# Reshaping a minibinder against a bacterial THAP4-like heme-binding β-barrel

The surface this binder covered was a hydrophobic patch of loops and neighbouring strand residues, rich in aromatic rings and bordered by arginines. It belonged to a bacterial THAP4-like heme-binding β-barrel domain-containing protein.

Target sequence: MVTPLQPKEFFTGIWKGEGELSPHPLLRWVVPKERIRFLSQPIWLSDVVWVAKERLEFSSGDVILRTMFVEIVGTDRLHVTADDMPLGADIILHEKGFRFTPYYIWPCYRGRRWRLKCIDESLIDENGAIHDTIKMFFFGFPVATMALTVARI

Starting 64-residue minibinder: MSLEEIVEETWKELIDVMDNSDDFDDDDEEKDYEIAKKFLVFILSEKYGNKKKIEKIIDEIKNS

The binder met this patch with two helices. Helix 1 lay against target L26, R28, W29, F141 and P142, while helix 2 covered target L27, V30, R112, W114 and the phenylalanine-rich stretch from F138 to V143. All structures and outcomes here were computed rather than measured, so real binding may differ.

## 1. F42I

Binder F42, on helix 2, rested against target R112, W114 and F138. With F42I included, the binder was predicted to underperform the starting design. No reliable complex emerged, but isoleucine probably could not cover those side chains as a flat ring did.

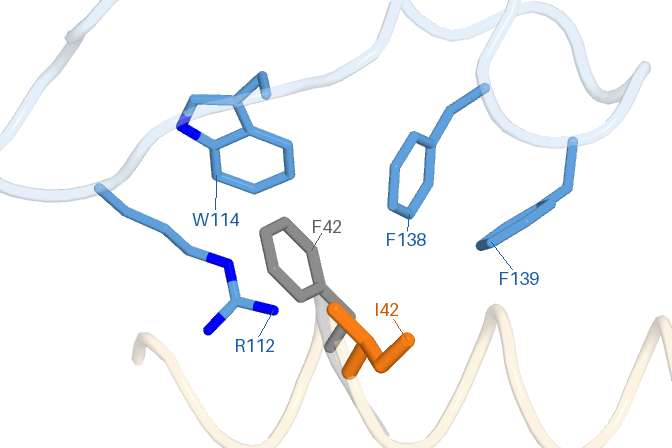
F42I beside target R112, W114, F138 and F139, with the old side chain gray, the new one orange and target residues blue. In every panel, a dashed line is a polar contact in that particular model; a bond that most other predictions lack is treated as absent in the text.

## 2. E9N and F24L

On helix 1, E9 formed a salt bridge with target R28 and touched W29, while binder loop residue F24 lay on target G140 and F141. In the modelled complex, the pair reduced affinity. The binder's placement was uncertain, and losing either the charge or the ring could have been responsible.

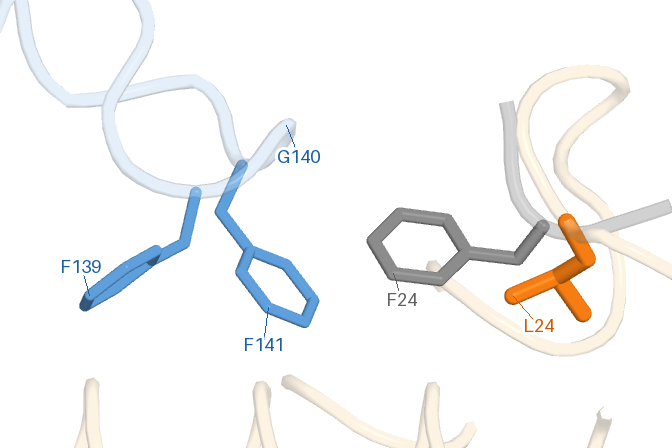
F24L, overlaid on the earlier design's pose, with target F139, G140 and F141.

## 3. L14V

L14, on helix 1, contacted target L26 and F141. The L14V variant's affinity was estimated to be lower than that of the starting design. With no dependable structure, contacts could not explain this, though a shorter side chain may have left this version of the interface too loose.

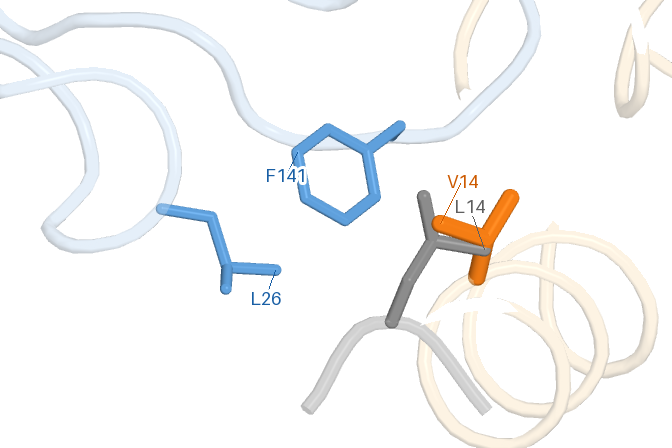
L14V with target L26 and F141.

## 4. I43W

I43, on helix 2, sat against target L27 and W114. When evaluated, I43W hurt predicted binding. The new contacts were unresolved, but tryptophan was plausibly the wrong size and shape for a spot between two target loops.

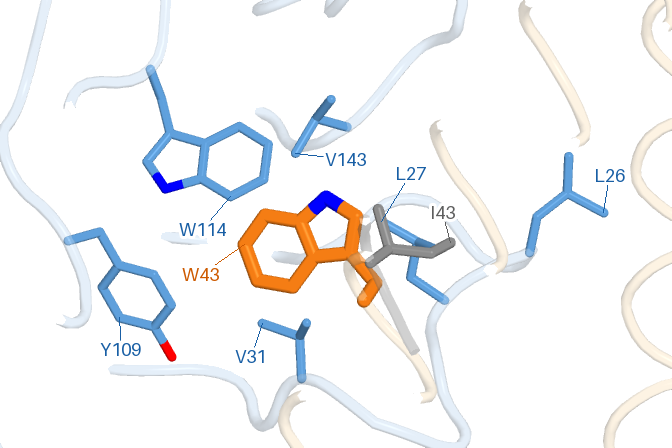
I43W among target L26, L27, V31, Y109, W114 and V143.

## 5. E46K and Y48F

On helix 2, E46 leaned on target R110 and R112, and Y48 grazed target W29 and V30. Bearing E46K and Y48F, the binder was expected to bind less strongly, and it could not be placed reliably. Repulsion between lysine and the arginines was a reasonable suspect, although this design did not separate the replacements.

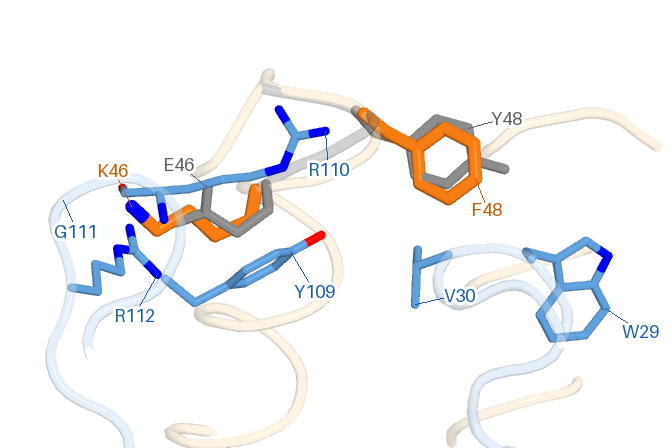
E46K and Y48F, overlaid on the earlier design's pose, with target W29, V30, R110 and R112.

## 6. E9S and L14I

Binder E9 paired with target R28, and binder L14 touched target L26 and F141. With E9S and L14I, the binder was predicted to fall short of the starting design. No clear arrangement emerged, leaving the lost charge and the altered branching as possible causes.

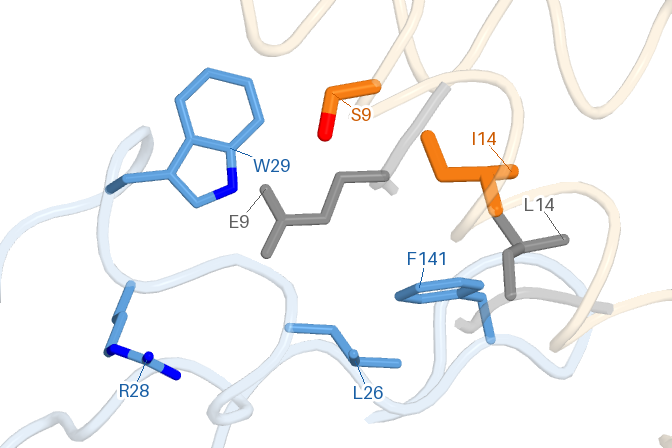
L14I and E9S with target L26, R28, W29 and F141.

## 7. M1L and D23E

Both binder residues sat in loops, M1 just brushing target W29 and D23 just brushing target G140. Together, M1L and D23E enhanced computed affinity, making this the best design so far, and both were carried forward.

L1 now rested on target W29, which binder E9 no longer did, while E23 only skimmed target K117 and G140. Better hydrophobic cover for the tryptophan may have helped, but neither replacement was tested alone.

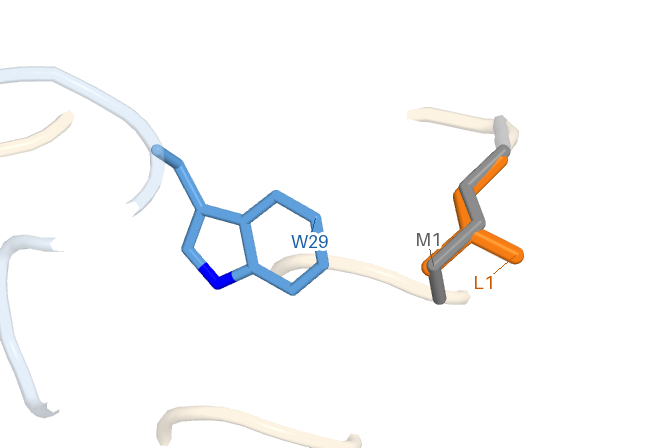
M1L with target W29.

## 8. I43L

In the best design so far, I43 made only light contact with target L26, L27 and V30. The I43L variant's affinity was estimated to be far lower, with no trustworthy complex. Such light contacts did not explain so large a loss, though it suggested that shape mattered here beyond hydrophobicity.

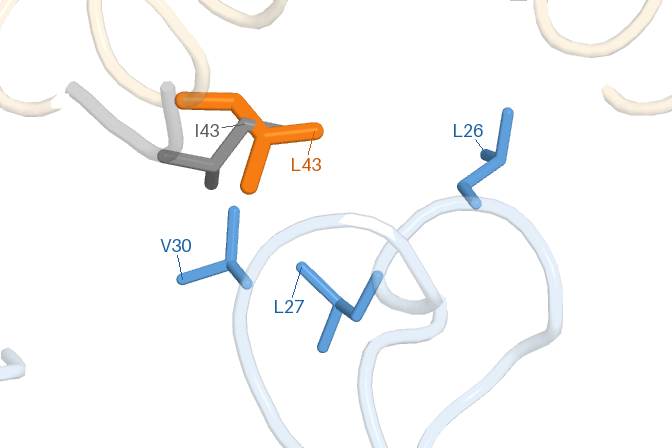
I43L with target L26, L27 and V30.

## 9. L14M and F24D

Binder L14 met target L26 and F141, and binder F24 covered target G140 and F141. Evaluated together, L14M and F24D badly hurt predicted binding. The geometry was uncertain. A carboxylate beside a phenyl ring was probably costly, though methionine may have contributed.

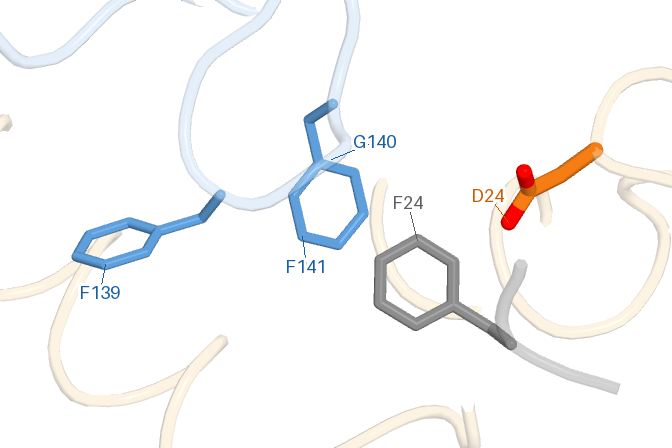
F24D, overlaid on the earlier design's pose, with target F139, G140 and F141.

## 10. Y48F

By this point, binder Y48 lay against target W29. Bearing Y48F, the binder was expected to bind with about unchanged strength, and the replacement was not kept.

F48 preserved that contact, while binder I43 and L44 settled onto target L27 and W29, respectively. The hydroxyl appeared dispensable, which made E46K the likelier problem in design 5.

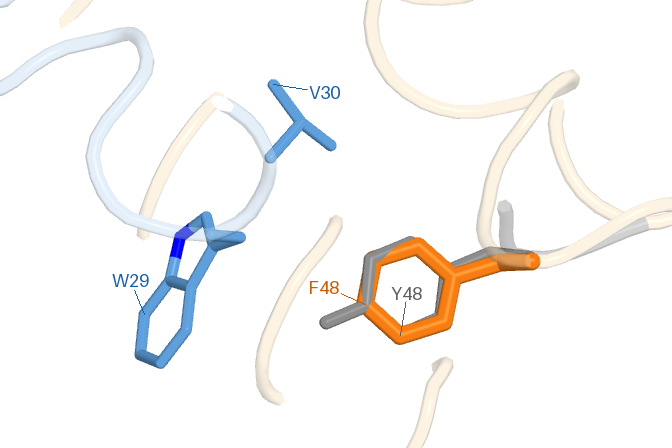
Y48F with target W29 and V30.

## 11. F39L and E46A

F39, on helix 2, nestled among target F138, F139, F141 and V143, and E46 touched target R112. With F39L and E46A included, the binder was predicted to fall far behind the best design so far. No dependable structure resulted. Lost aromatic packing seemed a likely cause, but the alanine's share was unknown.

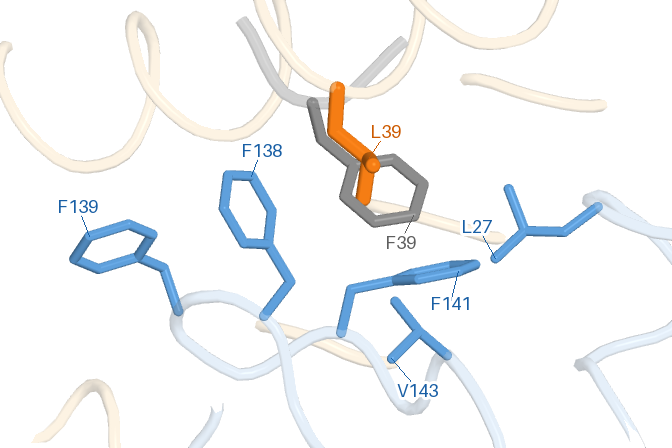
F39L with target L27, F138, F139, F141 and V143.

## 12. E13D and Y48F

E13, on helix 1, formed a salt bridge with target R28, and Y48 touched target W29. In the modelled complex, E13D with Y48F was roughly affinity-neutral, and the pair was not kept. Both contacts survived, suggesting that a shorter acid could serve the arginine about equally well.

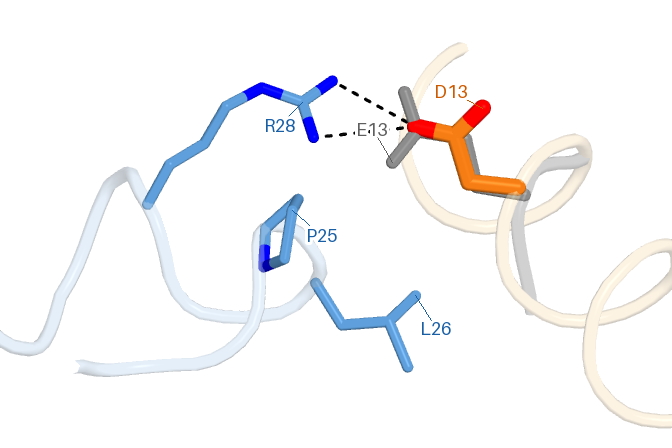
E13D with target P25, L26 and R28.

## 13. F39M and Y48I

Binder F39 occupied the target's phenylalanine cluster, and binder Y48 lay on target W29. Affinity with F39M and Y48I was estimated to be far below that of the best design so far. The new contacts could not be established, and either missing ring might have mattered.

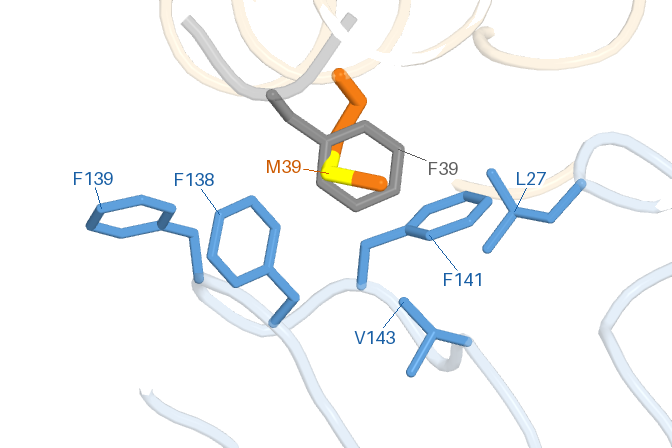
F39M with target L27, F138, F139, F141 and V143.

## 14. E13A

Binder E13 paired with target R28. Evaluated alone, E13A severely hurt predicted binding and left the binder's position unclear. Since aspartate had been tolerated, the negative charge was probably what counted.

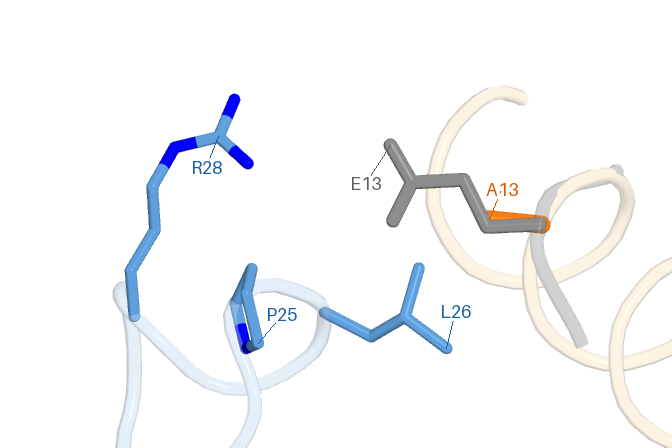
E13A with target P25, L26 and R28.

## 15. L1Y and K47M

Binder L1 covered target W29, while K47, on helix 2, hydrogen-bonded to that residue's backbone and touched target V30. Bearing L1Y and K47M, the binder was expected to bind much less strongly, with no reliable placement. Methionine's inability to donate that hydrogen bond was one possible cause, and tyrosine's bulk another.

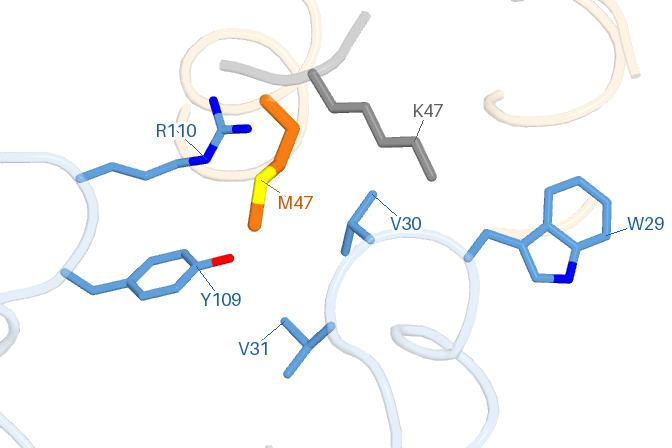
K47M with target W29, V30, V31, Y109 and R110.

## 16. F39M

The ring of binder F39 contacted target F138, F139, F141 and V143. With F39M alone, the binder was predicted to greatly underperform the best design so far. No clear complex formed, but this replacement was enough for a large loss without Y48I. A flexible chain apparently could not stand in for a rigid ring among aromatics.

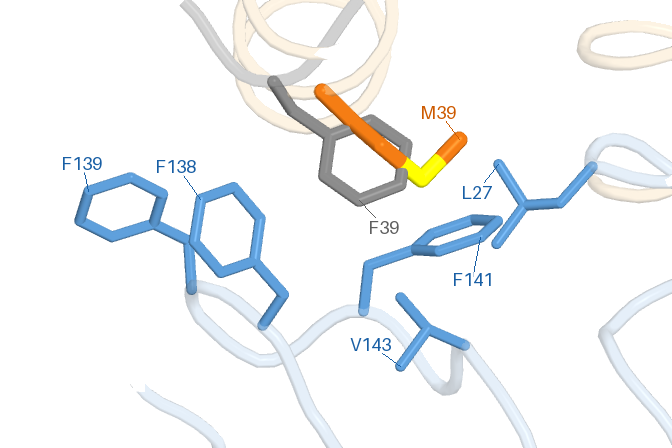
F39M among target L27, F138, F139, F141 and V143.

## 17. E46L

Binder E46 rested on target R112 without forming a salt bridge. The E46L variant's affinity was estimated to be higher than that of the best design so far, and the replacement was carried forward.

L46 reached target V30 and W114 as well as R112, and binder I43 gained packing against target L27, V30 and W114. Despite the nearby arginines, this spot seemed to reward hydrophobic filling more than opposite charge.

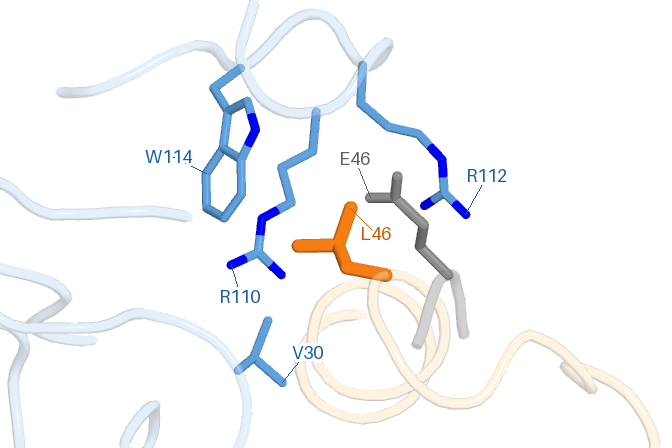
E46L with target V30, R110, R112 and W114.

## 18. L14V and Y48F

Binder L14 still contacted target L26 and F141, while Y48 now only grazed target W29. Evaluated together, L14V and Y48F helped predicted binding, and both were kept.

Each retained its partners, while binder V17 gained contact with target F141 and binder F39 with target L26. A smaller residue at position 14 may have let its neighbours settle closer. Because L14V had lowered predicted affinity in design 3, any benefit probably depended on the intervening replacements or on F48.

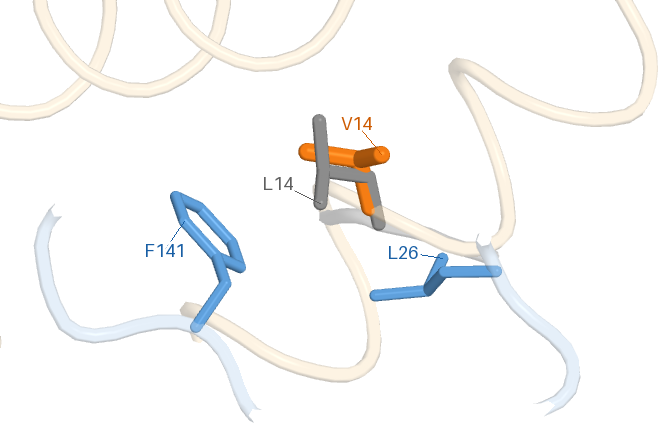
L14V with target L26 and F141.

## What the predictions favored

Design 18 was the best overall. It carried M1L, L14V, D23E, E46L and Y48F, and was predicted to bind far better than the start, with a confidently modelled interface.

Final sequence: LSLEEIVEETWKEVIDVMDNSDEFDDDDEEKDYEIAKKFLVFILSLKFGNKKKIEKIIDEIKNS

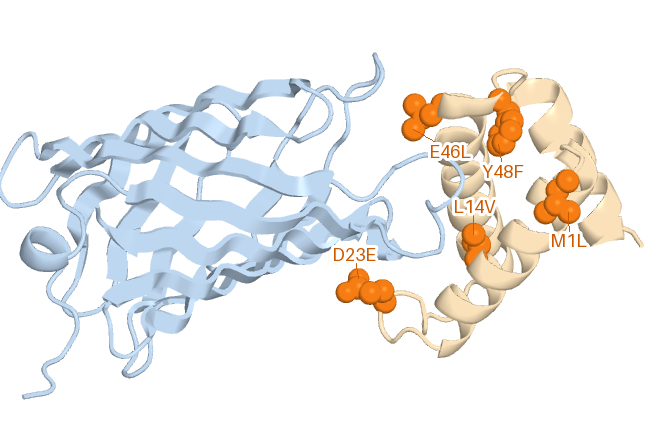
The whole final complex, with the target pale blue, the binder pale orange and side chains that differ from the start as orange spheres.

The predictions favored an aromatic centre on helix 2, with F39 in the target's phenylalanine cluster and F42 against target R112, W114 and F138. Beside it, they preferred isoleucine at binder position 43 and leucine at 46, both spanning target V30 and W114. Binder V17, M18 and F24 surrounded target F141 along with position 14, where the choice between leucine and valine depended on the rest of the design.

At the rim, the favored designs kept an acid at binder position 13 for target R28. They also had E9 for the same arginine, L1 over target W29 and K47 for its backbone, although those positions were only changed in pairs. Position 48 accepted tyrosine or phenylalanine.

The replacements to avoid, by these predictions, were those that removed the ring at binder position 39 or 42, reshaped or enlarged I43, or neutralized position 13. Paired replacements also cautioned against a positive charge at 46 and against giving up the ring at 24.